# Designing a minibinder against a 5-oxoprolinase subunit B family protein

How does a helical binder cover a surface that mixes aromatic rings, glycine- and proline-rich loops and charged side chains? Rings offer nonpolar contact, but backbone groups and charges give up water when buried and generally need a new partner. This site on a 5-oxoprolinase subunit B family protein from Micrococcales presents all of them together.

Target sequence: MVELEVVYDGEDLAEVAGRVGMSVDALIAWHTGTEFTGAFGGFAPGFTYCVPVDPTSALEVPRRDTPRTAVPAGSVALAGEFSAVYPRVSPGGWQLIGRTPARMWDLDREQQGESPALVRPGESCGTEPFGTPPG

Starting binder, 66 residues long: MLTKKELKKLIVEKQEELYEYIKDIMTEAEKKWLLETIEDYKNADPEKFSEEMLLQIEDMYDFYTN

In silico complex, binder last:
Amino acid sequence: MVELEVVYDGEDLAEVAGRVGMSVDALIAWHTGTEFTGAFGGFAPGFTYCVPVDPTSALEVPRRDTPRTAVPAGSVALAGEFSAVYPRVSPGGWQLIGRTPARMWDLDREQQGESPALVRPGESCGTEPFGTPPG
Amino acid sequence: MLTKKELKKLIVEKQEELYEYIKDIMTEAEKKWLLETIEDYKNADPEKFSEEMLLQIEDMYDFYTN
Repeated sequence: MVELEVVYDGEDLAEVAGRVGMSVDALIAWHTGTEFTGAFGGFAPGFTYCVPVDPTSALEVPRRDTPRTAVPAGSVALAGEFSAVYPRVSPGGWQLIGRTPARMWDLDREQQGESPALVRPGESCGTEPFGTPPG
Repeated sequence: MLTKKELKKLIVEKQEELYEYIKDIMTEAEKKWLLETIEDYKNADPEKFSEEMLLQIEDMYDFYTN
């Protein structure tokens, strides 16, 4: 099981909380309290569509109306039933709830006989709050 | 509204198209990820696919082709 450290300071955090009927603190507690599993890999190496292991824990989060042209690497994001981390700068319309210093794709792991991807389909992951709390 | 079978077909086709477009600039590890992802999609039950997956792939397609 992979534990990801997350600073929950994403630009969309408050809006997502409002849309799902939760306080910001409750949304963070939901995300940190949920065990996820990788359902599918995405196009970007190291991007894994994660879903709650217990499907009754899932939230339904709408995409942004207008996607961002450059989502920073390490952005922790929600869309539909999925949670994912953007492994590299890329465009995207997912709601940004935080950021992680974890390297989701790291070729140095390959030198040690491991997958470059930190979280792969079929692997479990969780999140822990890290660093500066939101505002 | 797309059926789940149509959605799966589009996701697979778009993912394959993107791979062919960019494979010459990717590392061997990255190509392995993409090829494994395509295989997983082809073998998966259509009911497991969602419009969010298609939208994400389309964002990446626009990024690389523009």

All structures and outcomes here are computed, not measured in experiments. Each mutant is built from and compared with the parent, meaning the best design so far.

## The aromatic patch and the glycine-rich loop

S50V/M60I has a strongly negative predicted binding outlook. In the parent, binder S50 sits in the loop before helix 3 against target F82, while M60 on helix 3 reaches target F43, S90 and P91. V50 makes no lasting contact, and the shorter, branched I60 keeps only F43. Binder A44 and K48 also leave target F40. Lost packing is a plausible cause, though the mutations cannot be judged separately.

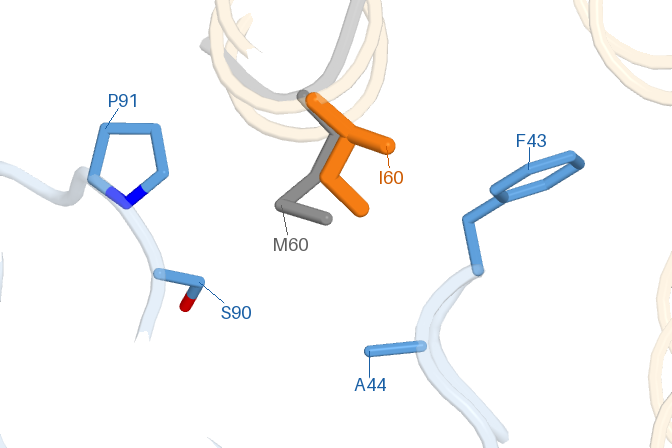
M60I beside target F43, S90 and P91, with the old side chain gray, the new one orange and target residues blue. Dashes in these pictures mark polar contacts in a single prediction; the text follows the consensus of the predictions, so the two can differ.

Here is the call for Y19L/W33N: predicted binding is down. W33, on binder helix 2, lies against target G41, P45, G46, F47, W105, A117 and P121 and hydrogen-bonds to the backbone of G42 and A44. The small asparagine retains only P45 and W105. Y19 on helix 1 merely grazes target F43, and L19 has no stable contact, so removing the indole is the likelier cause.

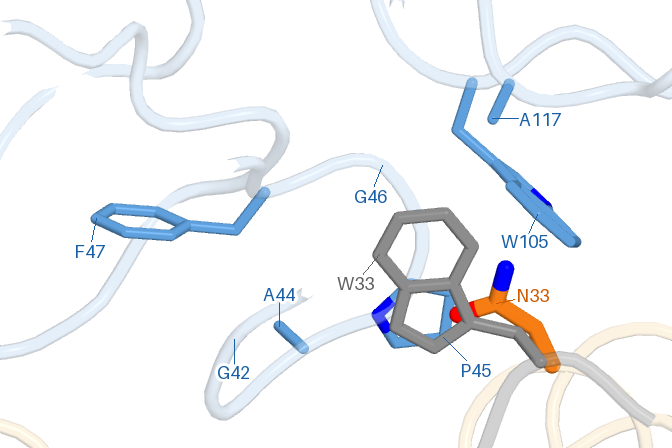
W33N among target G42, A44, P45, F47 and W105.

Swap in E36W/T37N/S50I and the design ends up a much weaker binder in the prediction. On helix 2, W36 finds target P116 and R120 where glutamate had no partner, and N37 keeps target G41 while adding a hydrogen bond to the G42 backbone. However, I50 loses target F82, the binder shifts, and helix 1 residues Q15, L18 and I22 leave target F43. The new contacts apparently fail to repay that rearrangement.

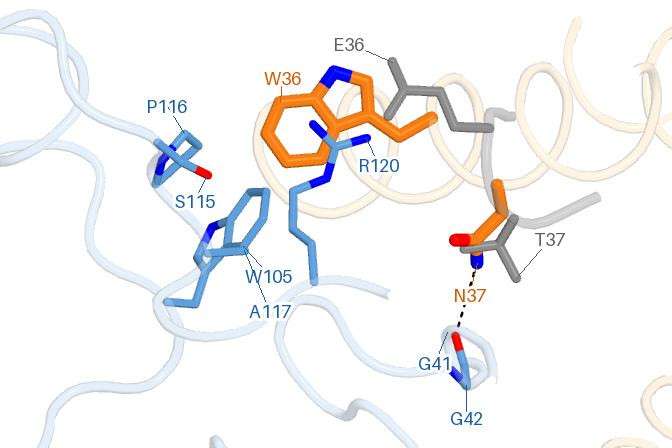
E36W and T37N with target G41, G42, P116 and R120.

For E30Y/W33Y/L34M, all on helix 2, the computed outlook is strongly negative. Y30 keeps target P45 but gives up W105 and the salt bridge to R88. Y33 still hydrogen-bonds to the target backbone, now at G42 and F47, yet covers less surface than tryptophan. M34 only brushes target F43, where leucine sat snugly. The losses are spread over the whole set, so none can take the blame alone.

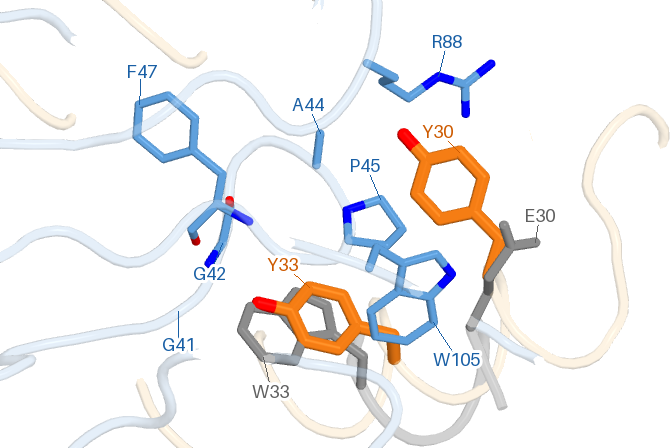
W33Y and E30Y with target G42, P45, F47, R88 and W105.

The call for L34E/D59S/F63N is that predicted binding is sharply down. In the parent, binder L34 covers target F43, D59 pairs with target R63, and binder F63 rests on target P91. The mutations replace nonpolar groups with polar ones and remove the salt-bridging acid. The mutant cannot be placed reliably on the target, so this explanation rests on the parent's contacts alone.

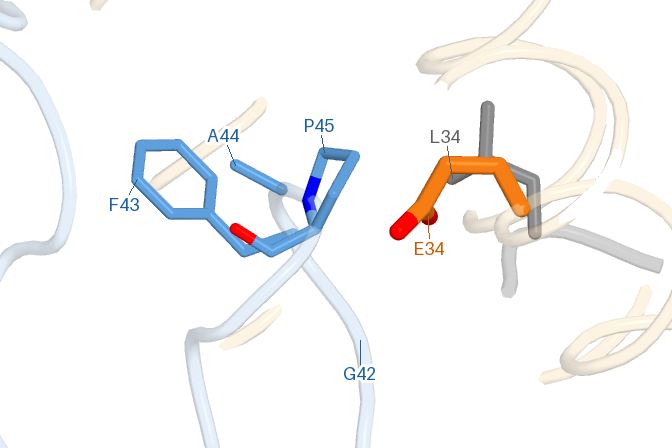
L34E beside the target loop from G42 to P45.

## Around target R63, F82 and W94

With A29D/S50H/E52L swapped in, the binder is expected to be weaker. On helix 2, D29 keeps alanine's contact with target W105 and adds P116, but brings a negative charge close to target E110. H50 preserves the contact with target F82. L52, on helix 3, stays against target R63, A79 and F82 while losing G80 and the salt bridge to R63. Charge repulsion may contribute, though this mutant does not isolate it.

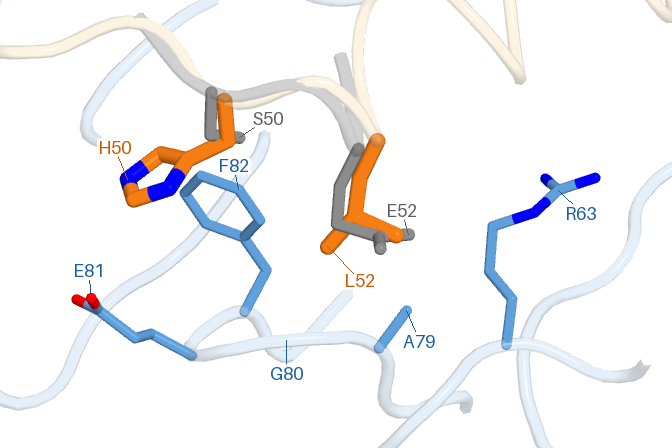
E52L and S50H with target R63, A79, G80 and F82.

E52I has a positive predicted binding outlook. Isoleucine gives up the salt bridge to target R63, but keeps the packing against R63, A79, G80 and F82 and also reaches W94. This suggests that well-fitted nonpolar bulk is worth more here than the charge pair. The earlier leucine does not reach W94, although its accompanying mutations prevent a clean comparison. E52I is carried forward as the parent.

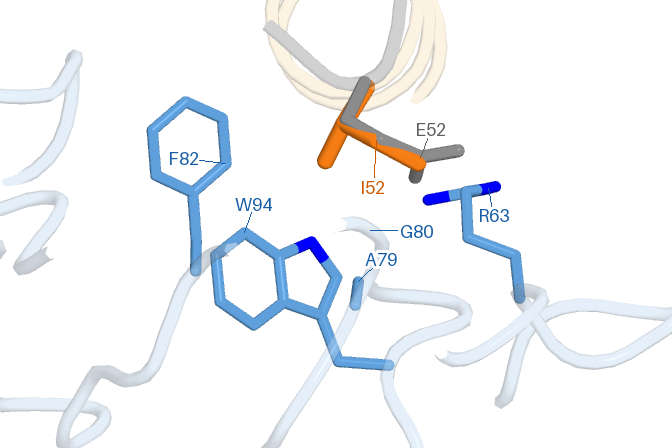
E52I among target R63, A79, G80, F82 and W94.

Here is the call for E30L/Y41D/Q56L: computed binding is far down. Each mutation removes a polar link found in the parent: binder E30 to target R88, Y41 to the backbone of target G41, and Q56 on helix 3 to target W94. Y41D also takes a ring away from target F40. These losses could explain the result, but no dependable complex emerges to show the new contacts.

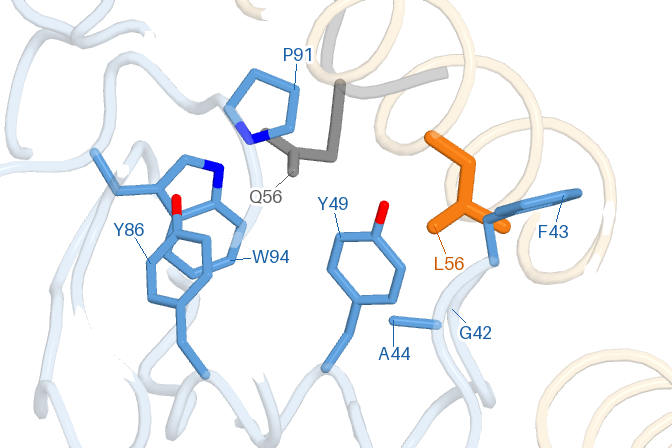
Q56L overlaid on the parent's pose, near target F43, Y49 and W94.

## The target's F40 strand and R63 flank

Swap in Y41I alone and the modelled binder ends up weaker. Isoleucine at this helix 2 position still touches target F40, but has no hydroxyl, and the hydrogen bond to the G41 backbone disappears. Nonpolar contact alone therefore seems insufficient where tyrosine supplies both a ring and a polar tip.

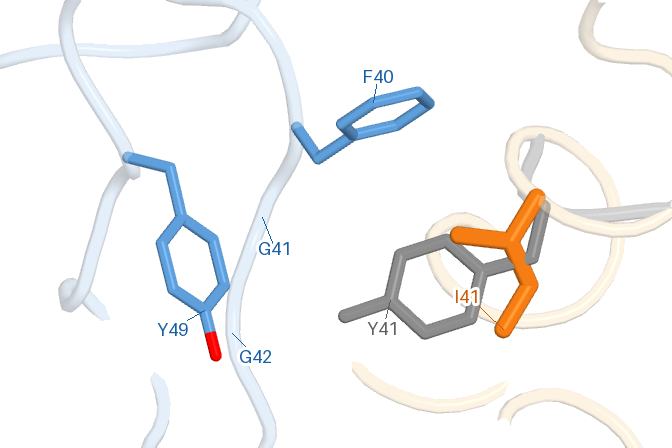
Y41I beside target F40, G41, G42 and Y49.

The predicted outlook for L55E is neutral. Leucine on helix 3 lies along target R63, and glutamate keeps that contact while adding a salt bridge. The attraction may be offset by the cost of drawing charged groups out of water. The parent keeps L55.

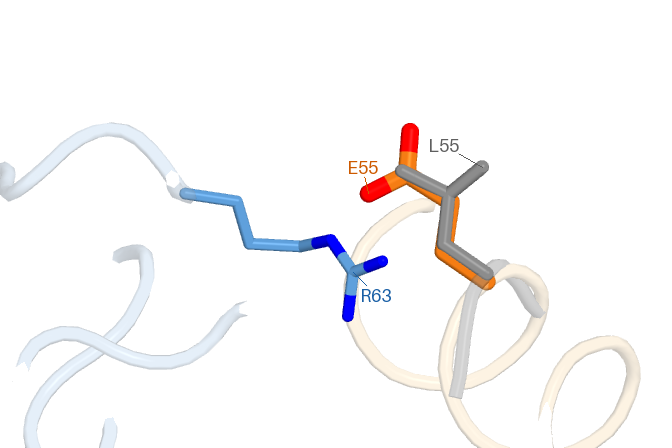
L55E next to target R63.

For A29M/L34N/I52V, the call is that expected binding is steeply down. Methionine adds bulk where binder A29 meets target W105, asparagine puts an amide where L34 covers target F43, and valine trims the side chain that reaches target W94. Crowding and lost nonpolar contact are both possible, but the modelled placement is too uncertain to distinguish them.

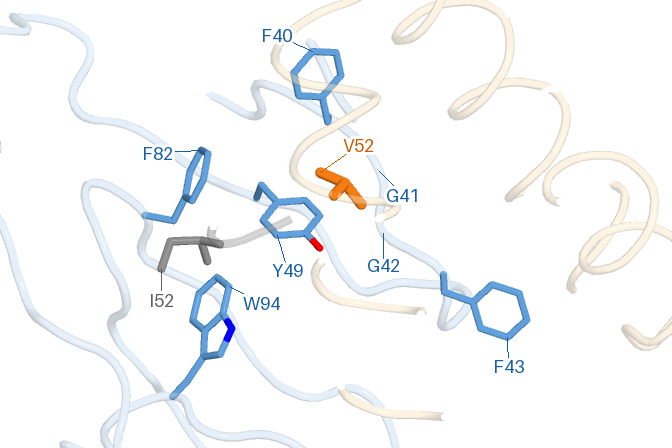
I52V overlaid on the parent's pose, with target F40, Y49, F82 and W94.

Swap in T37S/E51I and the design becomes a stronger predicted binder. S37 on helix 2 touches target G41 just as threonine does, and position 51 on helix 3 has no persistent target contact before or after. The contacts do not explain the gain. Both mutations pass into the parent.

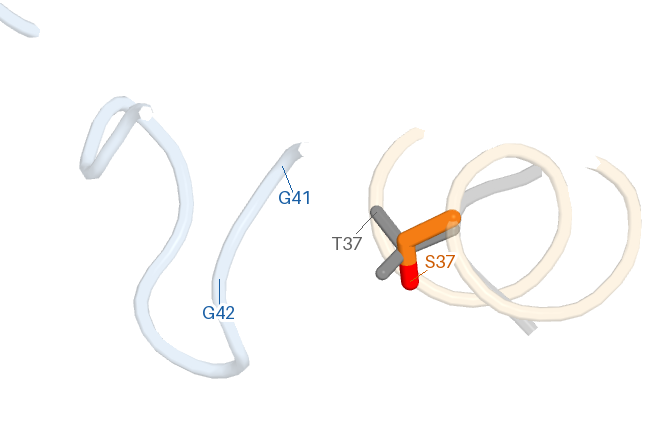
T37S beside target G41 and G42.

## Between target R63 and the G92 loop

D59E has a neutral computed binding outlook. The longer acid on helix 3 keeps the salt bridge to target R63, reaches P67 and G92, and hydrogen-bonds to the G93 backbone. Ordering a more flexible side chain may cancel what these contacts offer. The parent is unchanged.

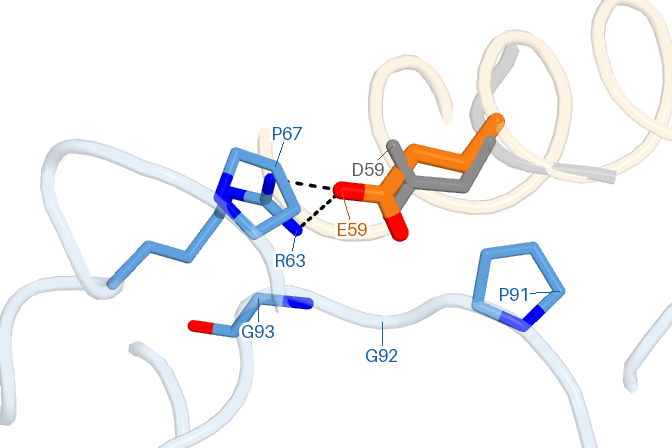
D59E with target R63, P67, G92 and G93.

Here is the call for Q15M/Q56D/D59E: predicted binding is up. M15 on helix 1 touches target F43, as glutamine does. In the parent, Q56 contacts and hydrogen-bonds to target Y49. D56 hydrogen-bonds to target Y49 and W94, lies against F43 and W94, and forms a salt bridge with R63. E59 again extends to target P67, G92 and G93, while binder L18 and I22 leave target F43.

Since D59E alone is neutral, the well-partnered carboxylate of D56 is a plausible source of the gain, although M15 or a joint effect could contribute. All three mutations enter the parent.

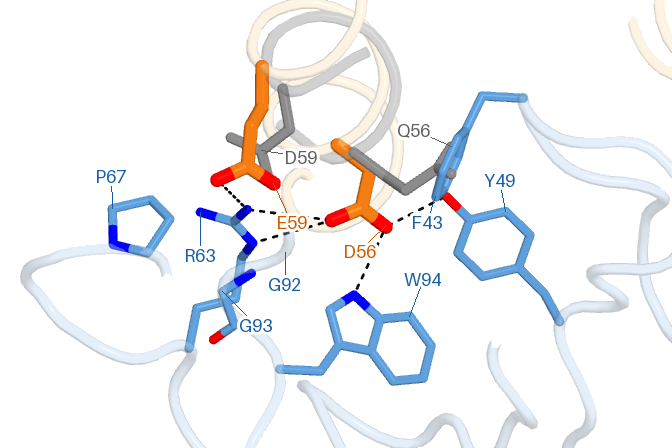
Q56D and D59E with target Y49, R63, P67, G93 and W94.

Put L55E into this parent and it is predicted to bind about as well as before. Glutamate lies against target R63 as leucine does, this time without a salt bridge, perhaps because binder D56 and E59 already engage the arginine. L55 stays.

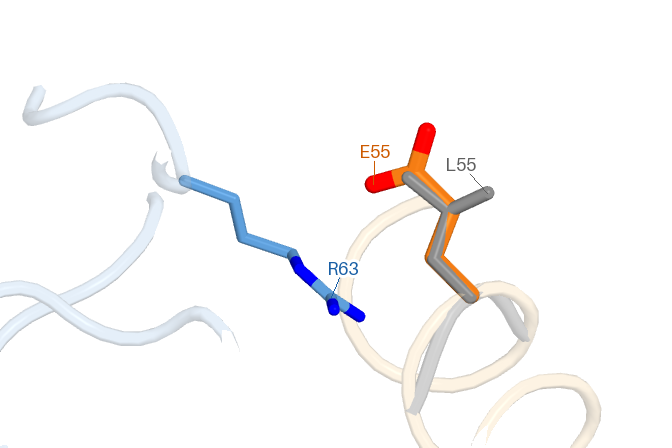
L55E alongside target R63.

The modelled outlook for I52D/E59D/M60Q is negative. D52 gains a hydrogen bond to the backbone of target G80, but loses F82 and W94 and sits near the like charge of target E60. D59 keeps only the salt bridge to target R63, and Q60 holds target F43 while losing P91. Binder E30 also loses its pairing with target R88. Thinner packing along helix 3 and charge repulsion may both matter, and the parent is retained.

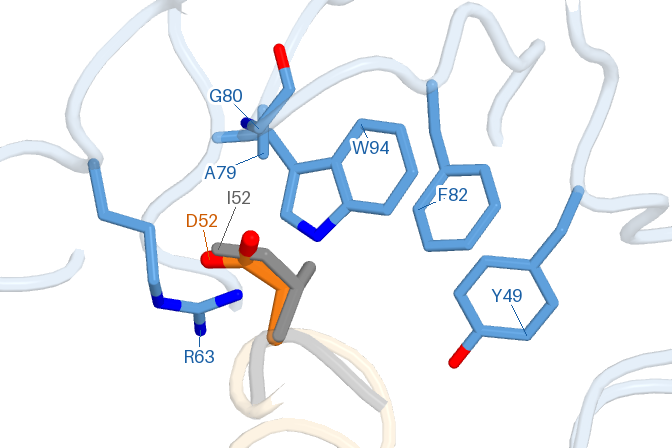
I52D among target R63, A79, G80, F82 and W94.

## The whole interface

The best design carries Q15M/T37S/E51I/E52I/Q56D/D59E. It is predicted to bind far better than the starting design, and its interface is modelled with confidence.

Final sequence: MLTKKELKKLIVEKMEELYEYIKDIMTEAEKKWLLESIEDYKNADPEKFSIIMLLDIEEMYDFYTN

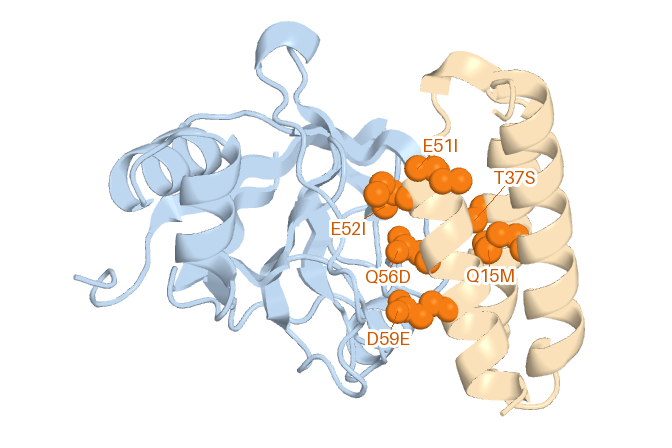
The final complex, with the target pale blue, the binder pale orange and side chains that differ from the start as orange spheres.

On binder helix 2, the predictions favor aromatic residues that also hydrogen-bond to the target backbone: tryptophan at 33 in the glycine-rich loop, and tyrosine at 41 beside target F40. Around them they favor a small residue at 29, glutamate at 30 for target R88 and leucine at 34 for target F43, although that evidence comes from combined mutations. Binder S37 and I51 are favored as a pair, for no evident structural reason.

On helix 3, they favor isoleucine at 52 against target F82 and W94, and a short acid at 56 with a longer one at 59 around target R63, a combination tested together with M15. Nonpolar binder M53, M60 and F63 remain to cover the target's rings, while position 55 accepts leucine or glutamate.

The mutants that fare worse in the predictions suggest avoiding smaller side chains at binder 33 and 41, polar ones at 34, beta-branched ones at 50, and acids close to target E60 or E110. An added salt bridge or hydrogen bond does not by itself ensure better predicted binding, so the favored design keeps the target's aromatic surface covered and places its polar groups where they preserve that packing.